# Mutating a helical minibinder against a Leeia SH3b domain

The starting design was an 83-residue minibinder that lay against an SH3b domain-containing protein from Leeia, mainly through its fourth helix, with help from its second.

Target sequence, possibly one domain of the protein: MPDRRLLALGLLLWASVASATEYRSASSRAAVLYDAPNASARKLYVVNQGYPAEVLITQGDWVKLRDRSGSLAWGQKSEWSSKRTVLVNVAQLDMRSKPEAAGSVVARVSRDVVLELLPIGKEAQPGWLQVRHRDGVTGWVRLADVWGA

Starting binder: SLEEKKKELIKEIRKVLKKLPEEKVKELDKKLEEHGGKFGSGLYEKIKKGKYKVEPKTKEDLENYIDVFKAQLEILEEELKRQ

This is the structural model for those sequences.
């Protein structure tokens, strides 16, 4: 039997190497992505307001971001807020009135549409997210059908 | 007006697209499609052909389109200089 002190030490070491991954979303109407963290760098592409990305590195006024395709680029930190959003990652996503498969479909949404991710509430169910469409409709979607959560 | 600004931006984007190599335009369209949003596939090809039309429903939507078109024009002009 391993010593209980060694087991506790092992758990602490494992926990100490865990890194947190952060999602942000574009807060400006047109967020330009760059190949380096400076304003003179090559501009690669532009994303719409609400587009989600993972923050990998923060360096001064710049953030290094990974998108759904795995592409890396730098954005201006002031253009990437903590507001949570997700992308529809299936051809057609059903937004439902309840966090269950039997819930009525309240809207159908196409691939690549941005949805606001709502805070976890009392109705939370494993595998389901509550989201809001820009038209104001709210509903429940399967976690497996979106990117950015 | 904002509507006139939108139309002028699309016209300027079209001018730059006509000067770019066809393969570069396809590459840039693919990147737009990969990043999703309101443009769909083939935006630059439609603009280049004079086939792109968009009628935003609100002033806010029109302002959003204008800001995106401004950024796109800057990107395209820089790509043209690299040719």
């Amino acid at each position: 039997m391993p010593d209980r002190r060694l087991l506790a030490l092992g758990l602490l070491l494992w926990a100490s190497v865990a890194s947190a991954t952060e999602y942000r979303s574009a807060s400006s109407r047109a967020a330009v992505l760059y190949d380096a963290p400076n304003a003179s760098a090559r501009k690669l592409y532009v994303v719409n307001q609400g587009y989600p990305a993972e923050v990998l590195i923060t360096q001064g006024d710049w953030v290094k971001l990974r998108d759904r395709s795995g592409s890396l680029a730098w954005g201006q930190k002031s253009e990437w807020s903590s507001k949570r959003t997700v992308l529809v990652n299936v051809a057609q996503l059903d937004m439902r009135s309840k966090p269950e498969a039997a819930g009525s479909v309240v809207a159908r949404v196409s691939r690549d549409v941005v949805l606001e991710l709502l805070p976890i509430g009392k109705e939370a169910q494993p595998g389901w997210l509550q989201v809001r469409h820009r038209d104001g409709v709210t509903g429940w979607v399967r976690l497996a059908d979106v990117w950015g959560a | 007006s904002l509507e006139e600004k939108k139309k002028e931006l699309i016209k300027e984007i079209r001018k730059v697209l006509k000067k770019l190599p066809e393969e570069k335009v396809k590459e840039l369209d693919k990147k737009l499609e990969e990043h999703g949003g309101k443009f769909g596939s083939g935006l630059y090809e439609k603009i280049k052909k004079g086939k792109y039309k968009v009628e935003p429903k609100t002033k806010e939507d029109l302002e959003n389109y204008i800001d995106v078109f401004k950024a796109q024009l800057e990107i395209l002009e820089e790509e043209l200089k690299r040719q």

In helix 4, Val68, Ala71 and Ile75 covered a strand surface formed by target Ala30, Tyr45 and Val46. Around them, acidic side chains paired with basic target loops: Asp61 with target Arg134, Glu63 and Asp67 with target Arg29, Glu78 with target Lys43, and Glu79 with target Arg42. Binder Lys24 and Arg82 also lay near that last arginine, despite sharing its charge. From helix 2, His35 rested on target Tyr45 and hydrogen-bonded to it and to target Asp67.

All structures and binding effects here were computed, and none was tested experimentally. Each variant was built on, and compared with, the best design up to that point, the current lead. Residues belong to the binder unless labeled as the target's.

## 1. Positions 38, 39 and 67

Lys38 to Glu, Phe39 to His and Asp67 to Gln were predicted to be tolerated, leaving the lead unchanged. The two loop residues gave up only glancing contact with target Asn48. In helix 4, Gln67 still lay against target Arg29 without the salt bridge, suggesting that this charge pair was dispensable.

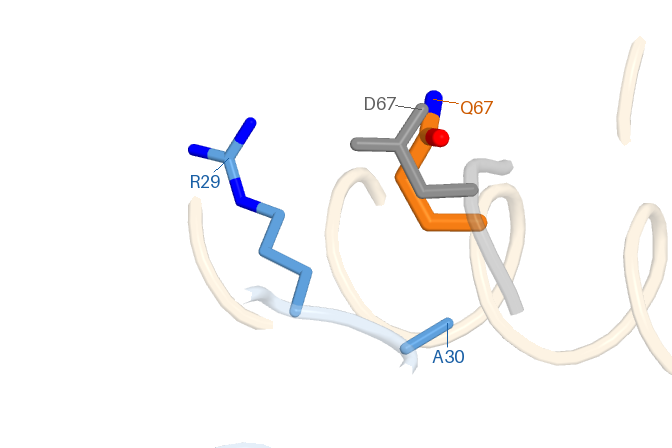
Asp67 to Gln beside target Arg29 and Ala30, with the old side chain gray, the new one orange and target residues blue. The close-ups each come from a single predicted structure, whose polar contacts are dashed; the text counts only contacts that most of the models share.

## 2. Positions 34, 61 and 79

The predicted effect of Glu34 to Ala, Asp61 to Glu and Glu79 to Asn was negative, so they were dropped. Ala34 gained backbone hydrogen bonding to target Tyr51 and Arg68, but the other mutations lost the salt bridges to target Arg134 and Arg42, which may have mattered more. Glu61 kept the charge yet found no stable partner.

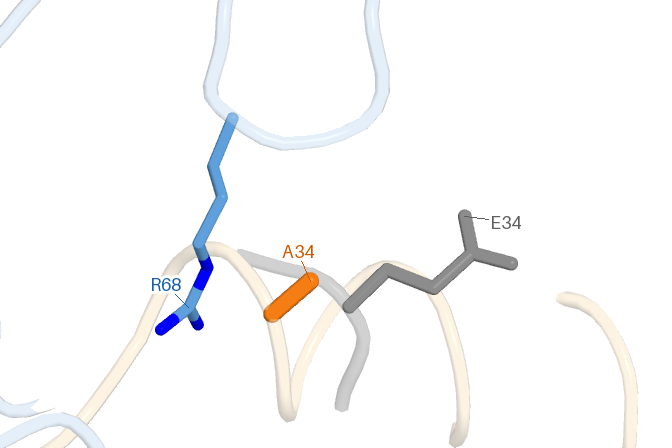
Glu34 to Ala near target Arg68.

## 3. Positions 36 and 38

Gly36 to Tyr with Lys38 to Tyr came out level in the prediction and was not kept. Tyr36, in helix 2, reached target Val47 and hydrogen-bonded to the backbone of target Val46, while Tyr38 made a backbone hydrogen bond with target Asp112. The contacts did not explain why these additions brought no gain.

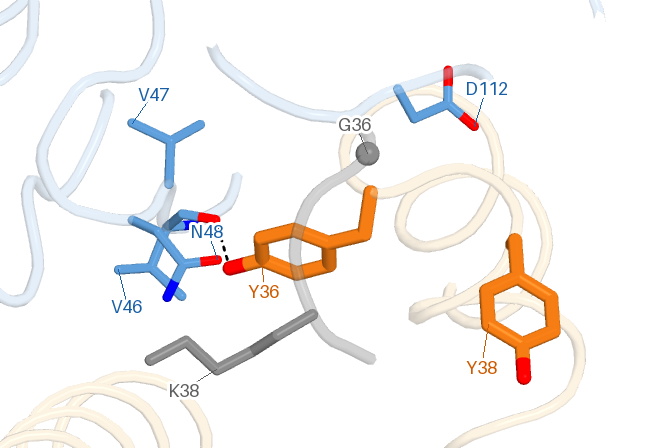
Gly36 to Tyr and Lys38 to Tyr with target Val46, Val47, Asn48 and Asp112.

## 4. Positions 61 and 79

Asp61 to Arg and Glu79 to Arg were predicted to be damaging and were discarded. Both put a positive charge where an acid had paired with a target arginine. Arg61 had no lasting contact, and Arg79 hydrogen-bonded to the backbone of target Leu44 instead, probably a poor substitute for the lost salt bridges.

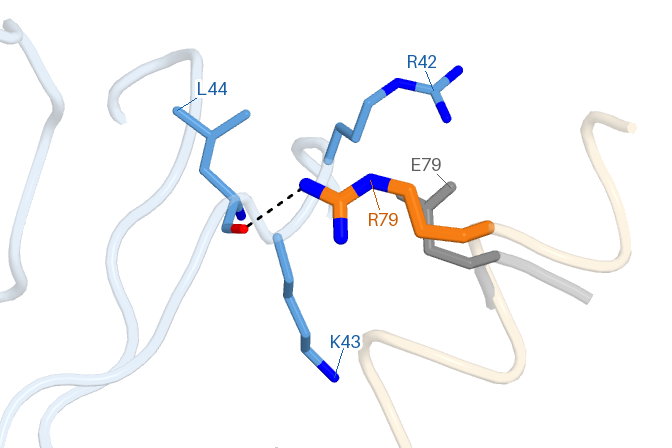
Glu79 to Arg with target Arg42, Lys43 and Leu44.

## 5. Positions 35 and 82

His35 to Asn with Arg82 to Lys came out far behind in the prediction, and the lead stood. The histidine ring had combined packing on target Tyr45 with hydrogen bonds to it and target Asp67. Asn35 managed only a backbone hydrogen bond with target Tyr51. Lys82 sat against target Arg42 much as before, making the lost ring the more visible suspect, though neither mutation was tried alone.

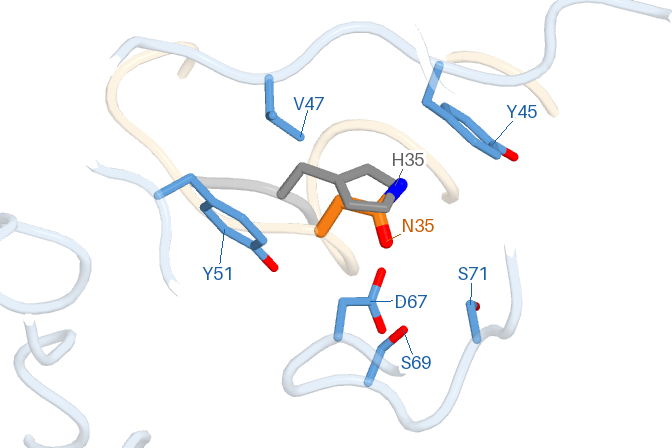
His35 to Asn among target Tyr45, Val47, Tyr51, Asp67, Ser69 and Ser71.

## 6. Positions 63 and 74

Glu63 to Asn and Glu74 to Gln had a neutral predicted effect and were not adopted. Asn63 lost the salt bridge and most of the contact with target Arg29, while position 74 only brushed target Lys43 either way. Apparently target Arg29 did not need an acid at position 63.

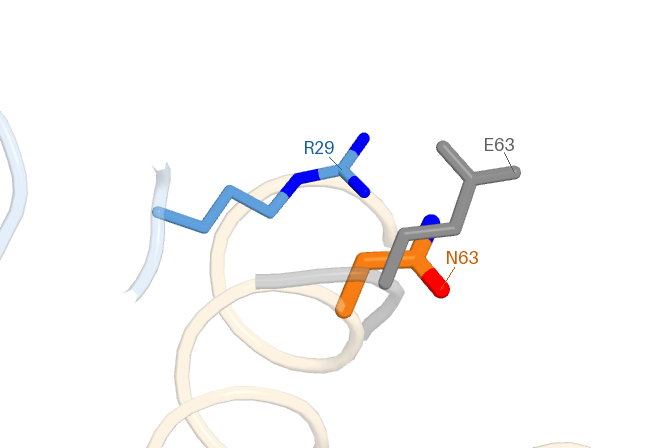
Glu63 to Asn beside target Arg29.

## 7. Positions 64 and 79

With Asn64 to His and Glu79 to Leu, the predicted effect was negative, and neither was retained. Asn64 had packed against and hydrogen-bonded to target Arg29. His64 stayed there, bonding to its backbone, and also reached target Asn48. Leu79, however, could not pair with target Arg42. As in variants 2 and 4, Glu74 also replaced Glu78 as the partner of target Lys43, so removing Glu79 may have disturbed a wider charge network.

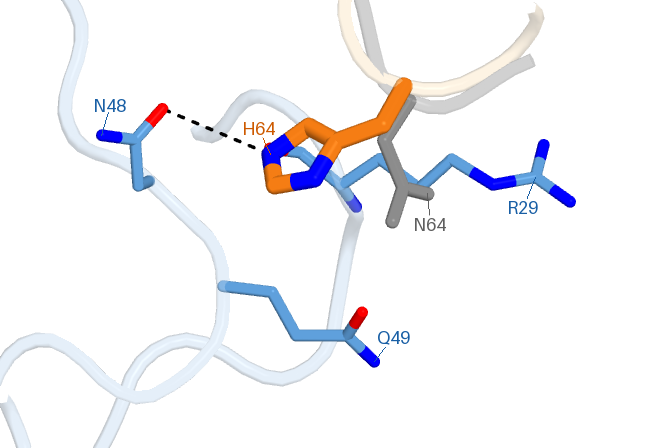
Asn64 to His with target Arg29, Asn48 and Gln49.

## 8. Positions 78 and 82

Glu78 to Asp and Arg82 to Lys were predicted to be severely damaging and were rejected. The shorter acid left target Lys43 for target Arg42, and Lys82 stayed near that arginine's charge without packing on it. Further along the helix, Glu63 and Asp67 loosened their hold on target Arg29. Preserving charge evidently was not enough. Lys82 was also present in variant 5, so it may have contributed to both drops.

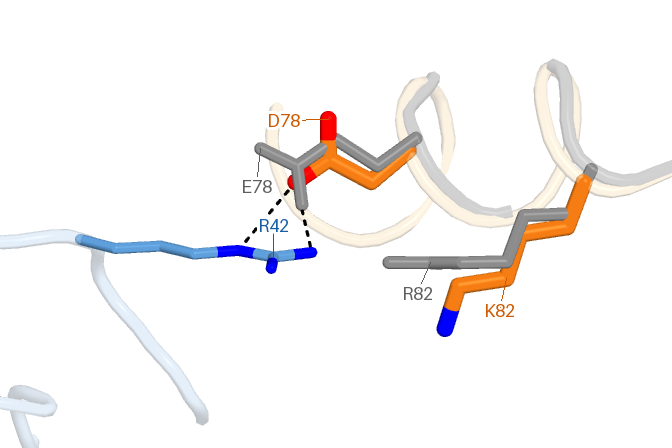
Glu78 to Asp and Arg82 to Lys near target Arg42, with the old binder laid onto the new pose.

## 9. Positions 78 and 82

Glu78 to Gly with Arg82 to Phe came out behind in the prediction and was set aside. Phe82 packed on target Arg42 without the charge repulsion, but Gly78 had no side chain to offer target Lys43, which paired with Glu74. Losing the glutamate's contact could have been costly, and glycine also tends to destabilize helices.

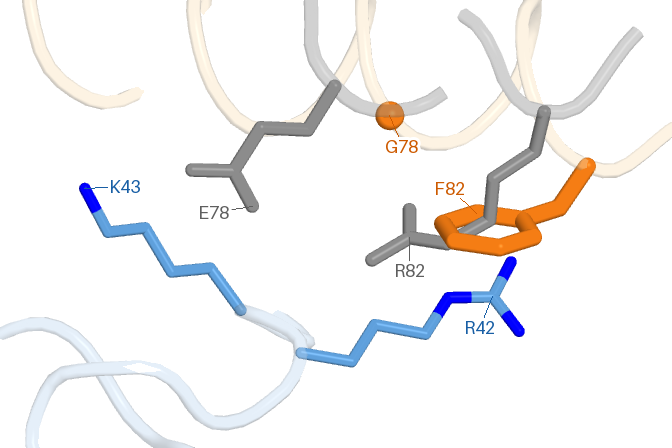
Arg82 to Phe and Glu78 to Gly with target Arg42 and Lys43.

## 10. Positions 31 and 37

The predicted effect of Lys31 to Val and Gly37 to Ser was positive, and this variant became the current lead. In helix 2, Lys31 had made no consistent contact, whereas Val31 settled against target Tyr45. Ser37, in the loop, merely grazed target Asp112. A compact nonpolar group on the tyrosine ring was the likelier source of the gain.

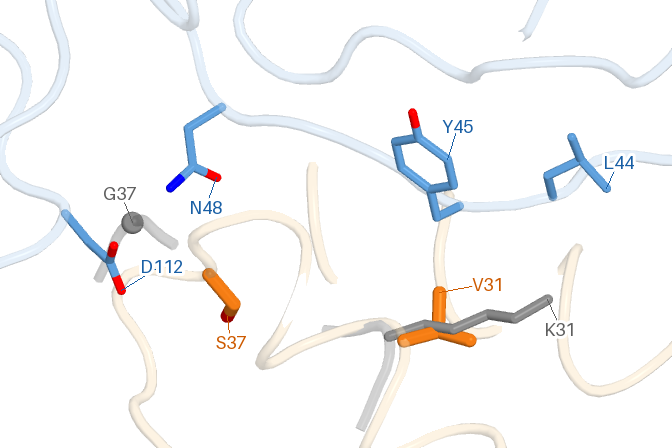
Gly37 to Ser and Lys31 to Val with target Leu44, Tyr45, Asn48 and Asp112.

## 11. Positions 37, 38 and 81

Ser37 to Gly, Lys38 to Glu and Lys81 to Glu came out ahead in the prediction and were carried forward, restoring the original glycine. Glu38 traded the lysine's packing on target Asn48 for light contact with target Asp112 and Val113, and Val68 now packed on that asparagine. Position 81 remained out of contact. A less positive binder might suit this basic site, but Glu38 had also appeared in the neutral variant 1, and the contacts gave no clear explanation.

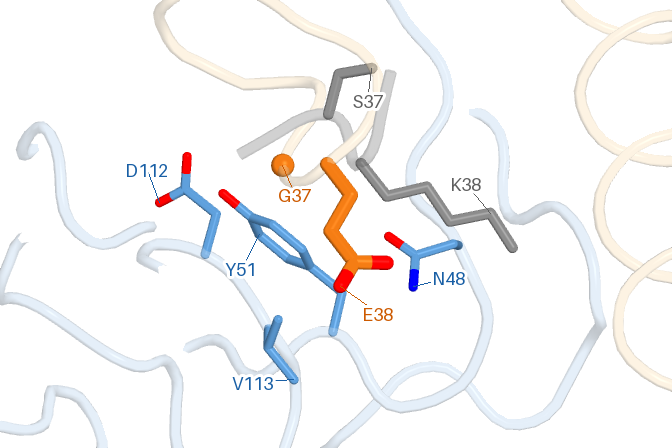
Lys38 to Glu and Ser37 to Gly with target Asn48, Tyr51, Asp112 and Val113.

## 12. Positions 68 and 78

Val68 to Ile and Glu78 to Trp were predicted to be damaging, so the current lead stayed. Ile68 extended its packing from target Asn48 to target Ala30 and Val46. Trp78 abandoned the salt bridge with target Lys43 and lay on target Arg42, which Arg82 no longer packed against. Disruption at this end of the helix may have outweighed the added nonpolar contact.

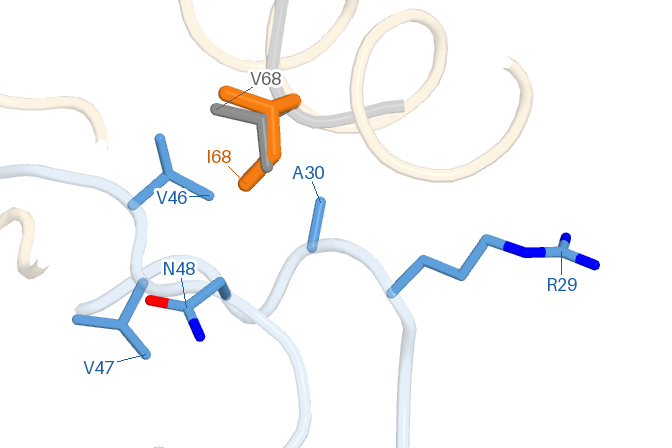
Val68 to Ile with target Arg29, Ala30, Val46, Val47 and Asn48.

## 13. Positions 31 and 38

Val31 to Lys with Glu38 to Lys had a negative predicted effect and was not kept. Lys31 left target Tyr45, while Lys38 returned to target Asn48 and Val68 shifted from there to target Ala30. This double reversion supported the value of Val31 and Glu38 as a pair, without separating their contributions.

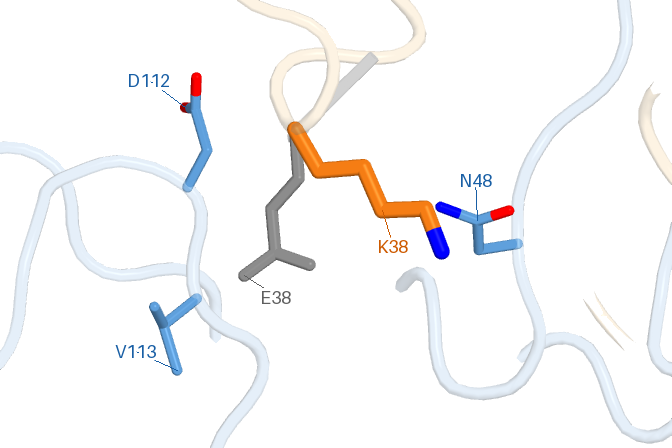
Glu38 to Lys with target Asn48, Asp112 and Val113.

## 14. Positions 60 and 63

Glu60 to Gln and Glu63 to Val were predicted to be tolerated but did not displace the current lead. Gln60 only skimmed target Arg29. Val63 packed on that arginine with no salt bridge, and Asn64 lost its hydrogen bond to it. Once again, the acid at position 63 seemed optional.

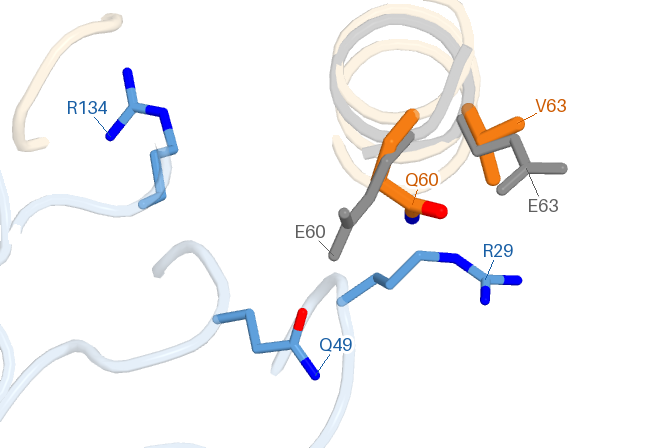
Glu63 to Val and Glu60 to Gln with target Arg29, Gln49 and Arg134.

## 15. Positions 34 and 75

Glu34 to Ser and Ile75 to Val came out far behind in the prediction and were dropped. Ser34 gained only faint contact with target Tyr51 and Arg68, and Val75 still touched target Lys43 and Tyr45, so no lost partner explained the size of the effect. One carbon fewer may have left a poorer fit at position 75, although both variants that replaced Glu34 also fell behind.

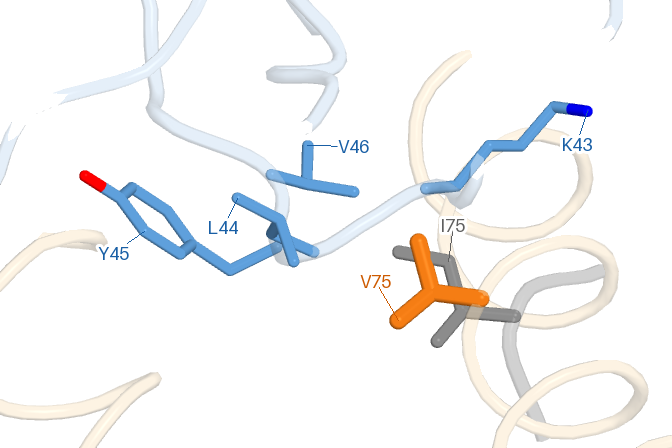
Ile75 to Val with target Lys43, Leu44, Tyr45 and Val46.

## 16. Positions 43 and 63

Leu43 to Ala and Glu63 to Lys were predicted to be advantageous and gave a new current lead. Loop position 43 had no stable target contact before or after. Lys63 kept the packing on target Arg29 but exchanged a salt bridge for a nearby like charge, which would normally be unfavorable. These contacts did not account for the gain, and an indirect effect on the loop or the pose was possible.

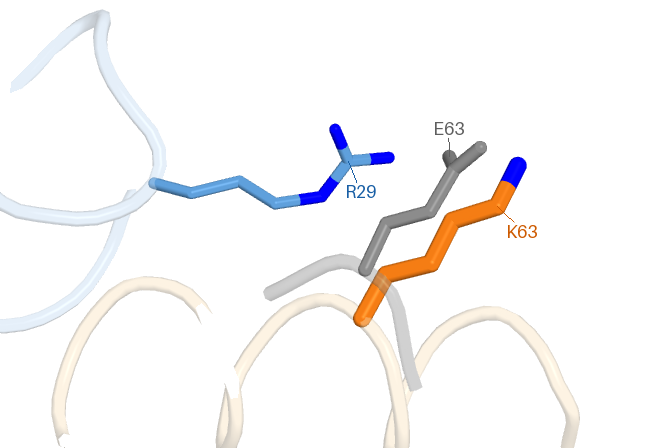
Glu63 to Lys beside target Arg29.

## 17. Positions 38 and 63

For Glu38 to Phe with Lys63 to Glu, the predicted effect was negative, and the current lead held. In that lead, Glu38 formed a salt bridge with target Arg134, packed on target Val113 and made a backbone hydrogen bond with target Asn48. Phe38 only packed on the asparagine, which Phe39 and Val68 no longer did. Glu63 regained its salt bridge with target Arg29, but that apparently could not offset the changes around the loop.

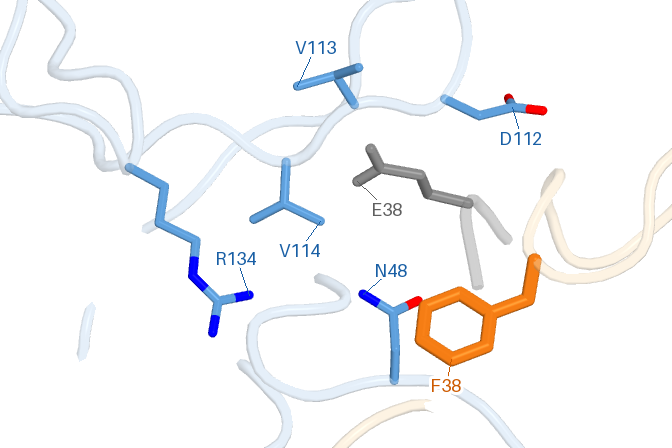
Glu38 to Phe with target Asn48, Asp112, Val113, Val114 and Arg134.

## The best design and what the target wants

Variant 16 was the best overall, coming out far ahead of the start in the prediction, with a confidently modeled interface. It carried Lys31 to Val, Lys38 to Glu, Leu43 to Ala, Glu63 to Lys and Lys81 to Glu.

Final binder: SLEEKKKELIKEIRKVLKKLPEEKVKELDKVLEEHGGEFGSGAYEKIKKGKYKVEPKTKEDLKNYIDVFKAQLEILEEELERQ

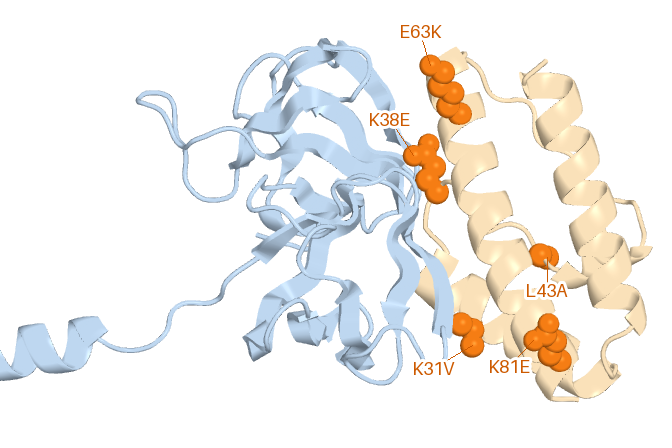
The final complex, with the target pale blue, the binder pale orange and side chains that differ from the start as orange spheres.

Because mutations always came in groups, preferences at single positions remained inferences. The predictions favored close cover of the target's strand surface: nonpolar Val31 and Ile75 and the His35 ring on target Tyr45, Ala71 and Gln72 on target Val46, and Val68 and Phe39 on target Asn48. His35 also supplied a hydrogen bond to target Asp67.

Around that center, they favored acids of the right length: Glu38 and Asp61 for target Arg134, Glu74 and Glu78 for target Lys43, and Glu79 for target Arg42, with Arg82 packed alongside. Target Arg29 was less demanding. With Glu60 pairing with it and Asn64 hydrogen-bonding to it in the final model, position 63 did not need an acid.

On these predictions, the changes to avoid were shrinking His35 or Ile75, putting lysine at position 82, and replacing Glu34, Asp61, Glu78 or Glu79, even with similar residues.